Scientist: A tyrosine on a target helix has several binder side chains gathered around it. The target is a bacterial archease, with this sequence: MAAKRGGGRKAPAPSFSLLPHTSEASVRAHGRTWAELHMNAAKGLMALWGLDAGKAQWNEKVSFQSDTPEDLLVVWLEELVYRLSARGEVWAGGRAVEATGRSLALNASWRALGEGERPAREVKAATYHGLKVERAAGLFSATVILDV

The starting design is a 63-residue minibinder: MKEEEREEFLEFILRQFDSRKFESNKERRKFVKVRLEQFAQRFGLSFEEALELFLEALKEKRQ

Predicted starting complex, target first:
């Protein structure tokens, strides 16, 4: 049997064991409003990719609704992952039109991934591992672990 | 062209589902629920329609 981690055997453990994690990459974001939280999380993902906004080439209204703030944050980041990985489209900024704990709507700006331009890291998914949107002293915060 | 975009999005979800190692049935159900809700919202489908399309695509992938 080839030694591999996915779907495989737990290694025999010494006095403790380390479980596989799907990702060592994460984005921690803050915002005084829901809009700021989501935009800052997206900016964190862009920074992880090492992609700048660049010059926007088109705008597109996008909207999302979810049952919880955690689901909404994941759905938003997943849109960026989908756009980049499946369509070669890079988020180039945007302005939130509506942002609540359950909804996000914005005029999103996009550009095509340039010839030869690649993210510094590929992201397969945003995960729910340990994800909680907290509010303290008027500041929303969340850390999203990414599967890379 | 809308049908092609829908299939592209569905294929993306399937790829995530196949590559993801879920730690529990609860985690798997949450993934499917949230992604299918997203799929349905994006393309004006009911959740039931989105689920049906997902299951058919999953069946075809495993033939």
């Amino acid at each position: 049997m080839a030694a591999k981690r996915g779907g495989g055997r737990k290694a025999p453990a010494p006095s403790f064991s380390l479980l596989p994690h799907t990702s060592e990459a994460s984005v921690r974001a803050h915002g005084r409003t829901w809009a700021e939280l989501h935009m800052n999380a997206a900016k964190g993902l862009m920074a992880l990719w090492g992609l700048d906004a660049g010059k926007a080439q088109w705008n597109e209204k996008v909207s999302f609704q979810s049952d919880t703030p955690e689901d909404l944050l994941v759905v938003w980041l997943e849109e960026l992952v989908y756009r980049l990985s499946a369509r070669g489209e890079v988020w180039a900024g945007g302005r939130a039109v509506e942002a609540t704990g359950r909804s996000l709507a914005l005029n999103a700006s996009w550009r095509a991934l340039g010839e030869g331009e690649r993210p510094a890291r590929e992201v397969k998914a945003a995960t729910y591992h340990g994800l909680k949107v907290e509010r303290a002293a008027g500041l929303f915060s969340a850390t999203v672990i990414l599967d890379v | 062209m809308k049908e092609e975009e829908r299939e592209e999005f569905l294929e993306f979800i399937l790829r995530q589902f196949d590559s993801r190692k879920f730690e529990s049935n609860k985690e798997r159900r949450k993934f499917v629920k949230v992604r299918l809700e997203q799929f349905a919202q994006r393309f004006g489908l009911s959740f039931e329609e989105a689920l049906e399309l997902f299951l058919e695509a999953l069946k075809e992938k495993r033939q």

Colleague: That is the target's Tyr82, which meets the binder's first helix. All structures and binding outcomes here are computed, not measured.

Scientist: The first mutant has histidine in place of the binder's Arg20, a loop residue resting on target Thr127. How does it fare?

Colleague: Predicted affinity is higher, making this the incumbent, the best so far. His20 packs against target Asp147 and hydrogen-bonds to it, so the compact ring probably suits that carboxylate's position.

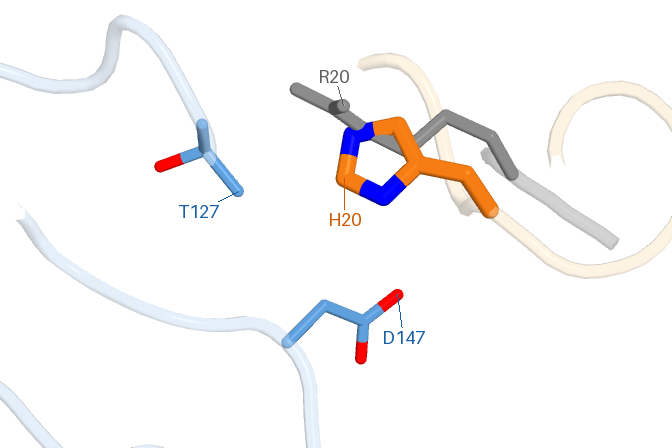
Histidine in place of Arg20 near Thr127 and Asp147, with the old side chain gray, the new orange and target residues blue. These views use one predicted model apiece and draw its polar contacts as dashes; the text goes by what most predictions agree on, which may be fewer bonds.

Scientist: In helix 1, what about aspartate in place of Glu5 and leucine in place of Glu8? Glu5 grazes target Tyr82 and Arg87, while Glu8 hydrogen-bonds to Tyr82, touches Ala86 and pairs with Arg87.

Colleague: Predicted binding is stronger, and both carry forward. Asp5 takes over the salt bridge and hydrogen-bonds to Tyr82, while Leu8 packs on the ring. They seem to divide the polar and nonpolar work.

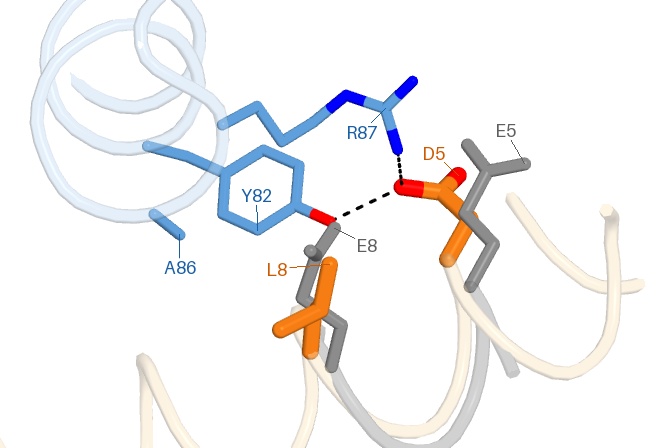
Aspartate in place of Glu5 and leucine in place of Glu8, with Tyr82, Ala86 and Arg87.

Scientist: And asparagine in place of Gln16, with arginine in place of helix 2's Glu27? Gln16 touches target Ala125 and hydrogen-bonds to Glu78 and the Lys124 backbone; Glu27 has no steady partner.

Colleague: Predicted affinity is far lower. Asn16 keeps only Lys124, and Arg27 reaches target Tyr128. The shorter amide may fail to span the site, though either replacement could be responsible.

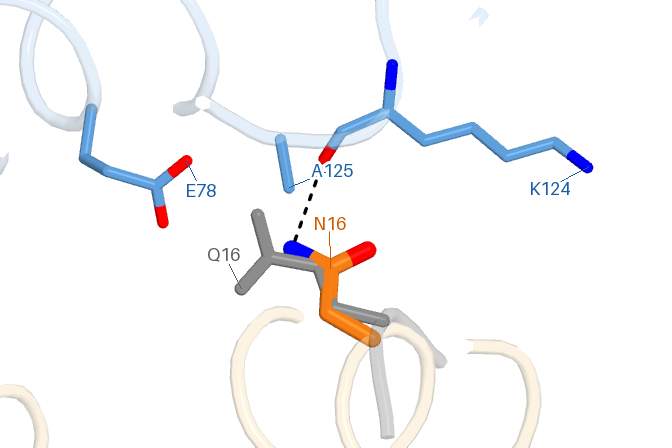
Asparagine in place of Gln16, with Glu78, Lys124 and Ala125.

Scientist: What about just aspartate in place of the unpartnered Glu27?

Colleague: That is predicted to be neutral, so the incumbent stays. Asp27 keeps the charge and finds no lasting contact either.

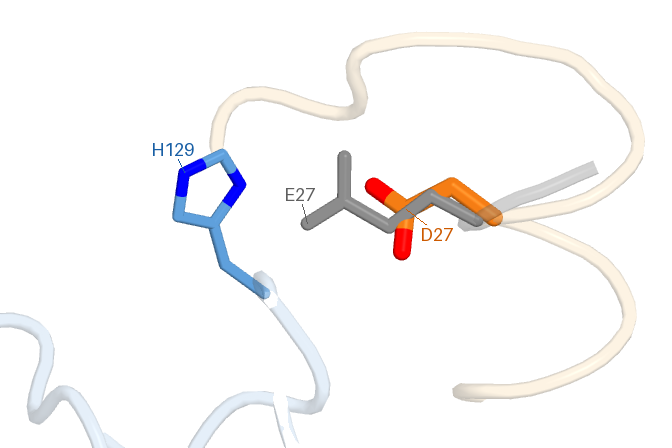
Aspartate in place of Glu27, near His129.

Scientist: Next is isoleucine in place of Lys21, a loop residue without steady contacts, and arginine in place of Lys30, which pairs with target Asp71 and packs on Tyr128.

Colleague: Predicted binding is about the same, and neither is kept. Ile21 stays unengaged, while Arg30 repeats lysine's interactions, as another long cation might.

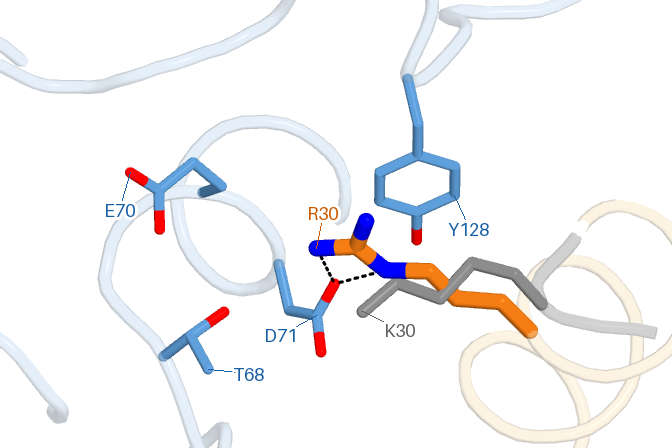
Arginine in place of Lys30, with Thr68, Glu70, Asp71 and Tyr128.

Scientist: Consider glutamine in place of Arg28, glutamate in place of Arg29, alanine in place of Gln38 and methionine in place of Leu53. Only Gln38, in helix 2, steadily touches the target, at Val75.

Colleague: This set is expected to enhance affinity and joins the incumbent. Ala38 still meets Val75, and the others remain uninvolved. A methyl may suit that nonpolar neighbor, but the contacts don't establish the cause.

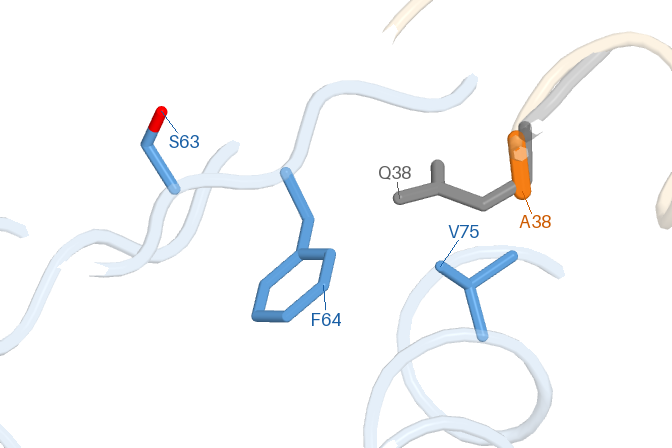
Alanine in place of Gln38, with Ser63, Phe64 and Val75.

Scientist: How about methionine in place of Gln41, which hydrogen-bonds to the target's Gln65 backbone?

Colleague: Predicted affinity hardly moves, so Gln41 remains. Met41 packs against Gln65, perhaps offsetting the lost bond.

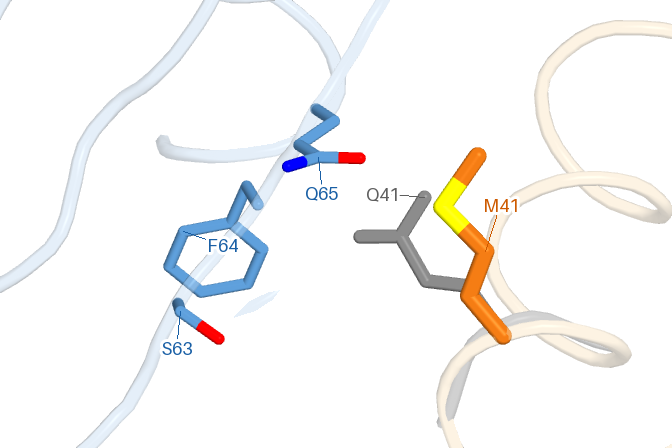
Methionine in place of Gln41, with Ser63, Phe64 and Gln65.

Scientist: And arginine in place of Lys30 alone, where lysine meets target Asp71 and Tyr128?

Colleague: It is predicted to be neutral and isn't adopted. Both interactions persist, suggesting either cation serves.

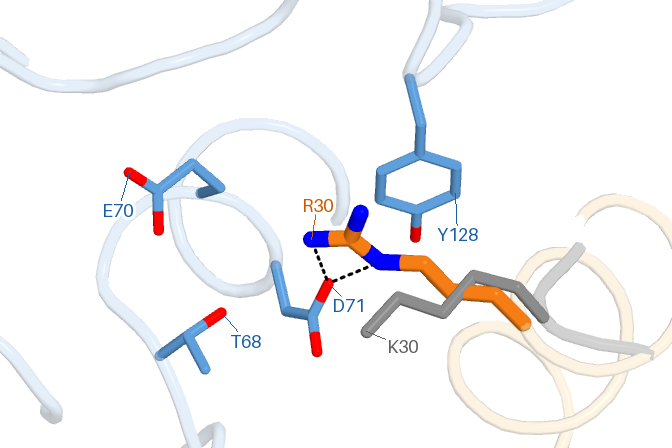
Arginine in place of Lys30, beside Asp71 and Tyr128.

Scientist: Take isoleucine in place of Phe9, which contacts target Tyr82, and leucine in place of Val34, which rests on Tyr128.

Colleague: The pair is expected to reduce affinity sharply. Ile9 still packs on Tyr82, but the backbone hydrogen bonds from binder positions 5 and 9 vanish. Leu34 additionally touches target Asp71, Val74 and Val75. Its bulk may displace the helix, although the two effects can't be separated.

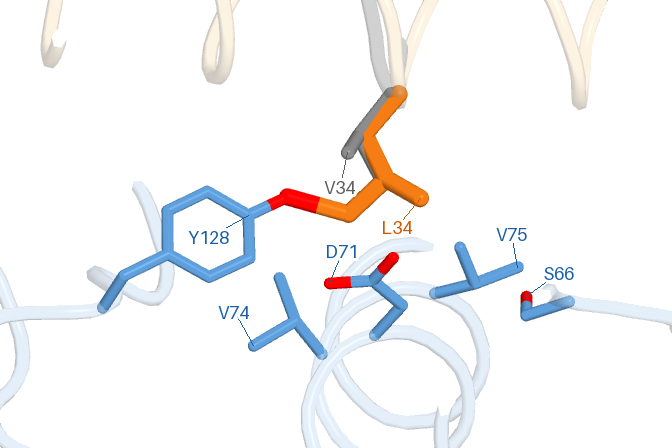
Leucine in place of Val34, with Ser66, Asp71, Val74, Val75 and Tyr128.

Scientist: What of threonine in place of Val34, beside target Tyr128, and isoleucine in place of Arg35, which forms a salt bridge with Glu78 and hydrogen-bonds to the Ala126 backbone?

Colleague: Predicted binding is essentially unchanged, and the incumbent stands. Thr34, about valine's size, adds a hydrogen bond to Tyr128; Ile35 only packs on Glu78. Gains and losses may cancel.

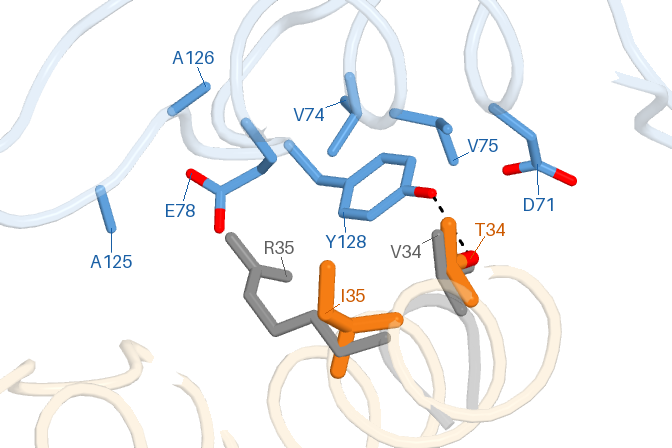
Threonine in place of Val34 and isoleucine in place of Arg35, with Glu78, Ala126 and Tyr128.

Scientist: Another mutant has tryptophan in place of Leu8, serine in place of His20, histidine in place of Val34 and asparagine in place of Arg42. The originals contact target Tyr82, Asp147, Tyr128 and Glu79, respectively.

Colleague: Predicted binding is far weaker. No reliable bound arrangement emerges, so new contacts are unknown. Crowding and lost polar partners are both plausible.

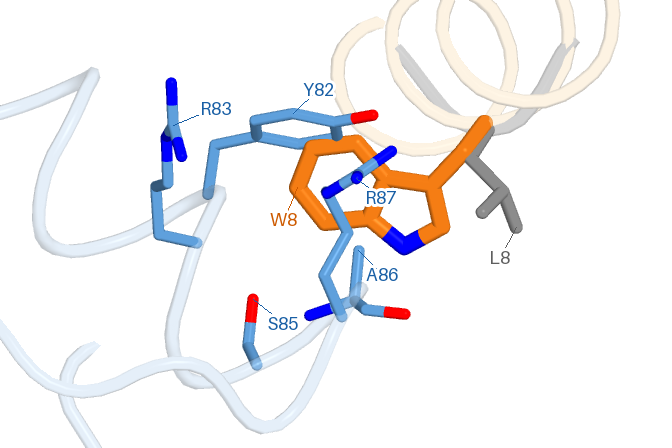
Tryptophan in place of Leu8, overlaid on the incumbent's pose, with Tyr82, Ala86 and Arg87.

Scientist: Now glutamate in place of Asp5, valine in place of Arg6, arginine in place of Lys30 and glutamate in place of Lys59? Asp5 holds target Tyr82 and Arg87, Lys30 meets Asp71 and Tyr128, and the others lack steady partners.

Colleague: Predicted affinity is lower. Arg30 keeps its contacts and Val6 and Glu59 make none, but Glu5 only brushes Tyr82, and binder Leu8 slips off that ring. Glutamate's extra length is a likely culprit.

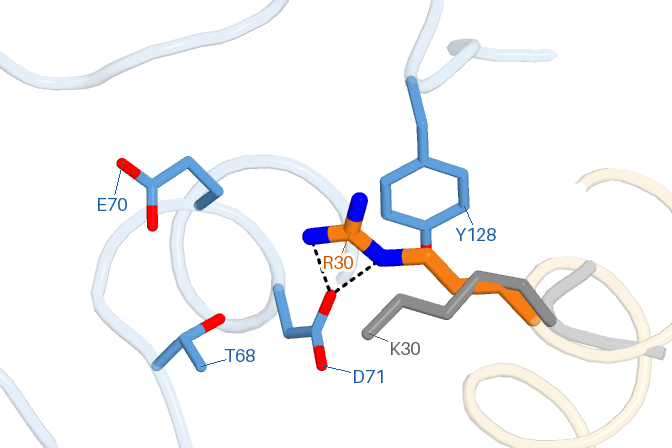
Arginine in place of Lys30, with Thr68, Glu70, Asp71 and Tyr128.

Scientist: What about leucine in place of Phe9, which packs on target Tyr82 and hydrogen-bonds to it through the backbone?

Colleague: Predicted affinity is similar, and Phe9 stays. Leu9 keeps the packing without the bond, so an aromatic ring appears optional.

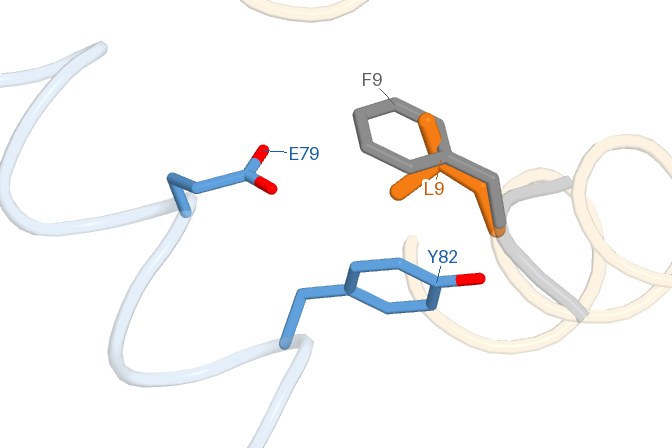
Leucine in place of Phe9, with Glu79 and Tyr82.

Scientist: And asparagine in place of Asp5, the partner of target Tyr82 and Arg87, plus arginine in place of Lys33, which skims Asp67?

Colleague: That is predicted to be deleterious. Asn5 loses the salt bridge and hydrogen bonds, binder Leu8 again leaves Tyr82, and Arg33 finds no steady partner. Position 5 probably needs charge as well as shortness, though it isn't changed alone.

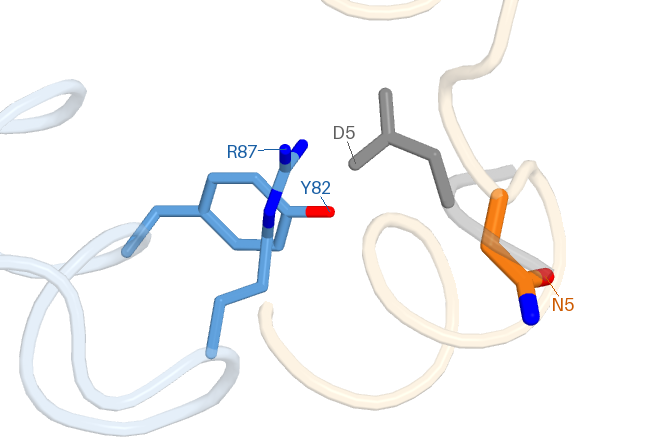
Asparagine in place of Asp5, with Tyr82 and Arg87.

Scientist: How does aspartate in place of Arg15 fare? That helix 1 arginine has no regular target contact.

Colleague: The charge reversal is predicted to be neutral and isn't retained. Asp15 is equally unengaged, which probably explains the tolerance.

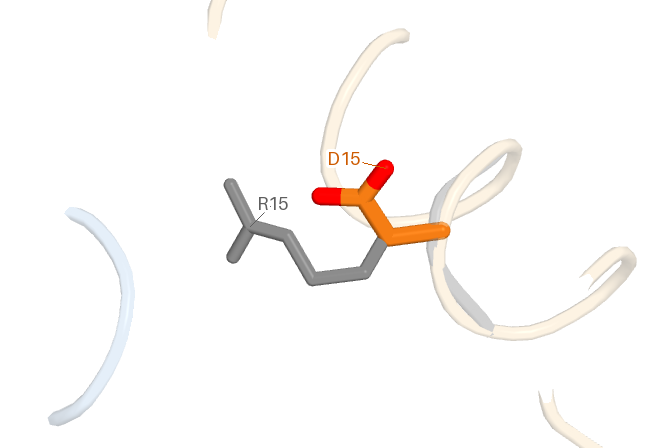
Aspartate in place of Arg15, with no target residue close enough to draw.

Scientist: And leucine in place of Phe31, which packs from helix 2 onto target Ala125?

Colleague: Predicted binding is weaker. Leu31 touches target Glu78 and Tyr128 instead, while binder Gln16 and His20 lose their hydrogen bonds. The phenyl ring may keep that region aligned.

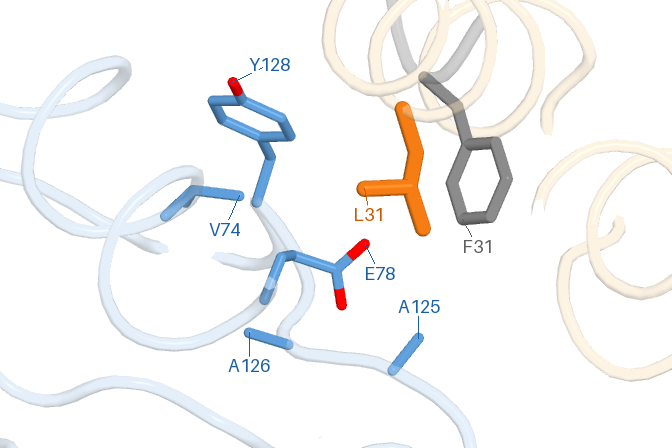
Leucine in place of Phe31, with Val74, Glu78, Ala125, Ala126 and Tyr128.

Scientist: Which design is best overall?

Colleague: The incumbent carrying Asp5, Leu8, His20, Gln28, Glu29, Ala38 and Met53. Its modelled interface is confident, and its predicted affinity is far higher than the start's: MKEEDRELFLEFILRQFDSHKFESNKEQEKFVKVRLEAFAQRFGLSFEEALEMFLEALKEKRQ

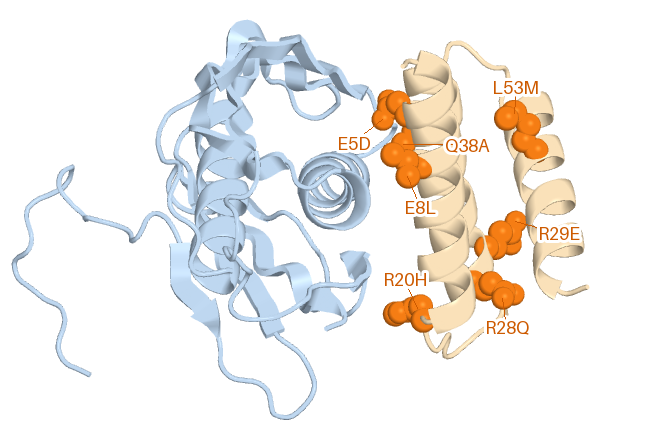
The final complex, with the target pale blue, the binder pale orange and side chains differing from the start as orange spheres.

Scientist: So what does this target want?

Colleague: Around its Tyr82, the predictions favor a short acid at binder position 5, also reaching Arg87, and hydrophobic side chains at 8, 9 and 12. They favor binder Gln16 linking target Glu78 and Lys124, His20 facing Asp147, and Phe31 on Ala125. Helix 2 suits lysine or arginine at 30 for target Asp71, small residues at 34 and 38 against Tyr128 and Val75, and retains Arg42 opposite Glu79.

They disfavor leucine at 31 and, less certainly because those replacements come in groups, lengthening or neutralizing Asp5, shortening Gln16 and enlarging Val34.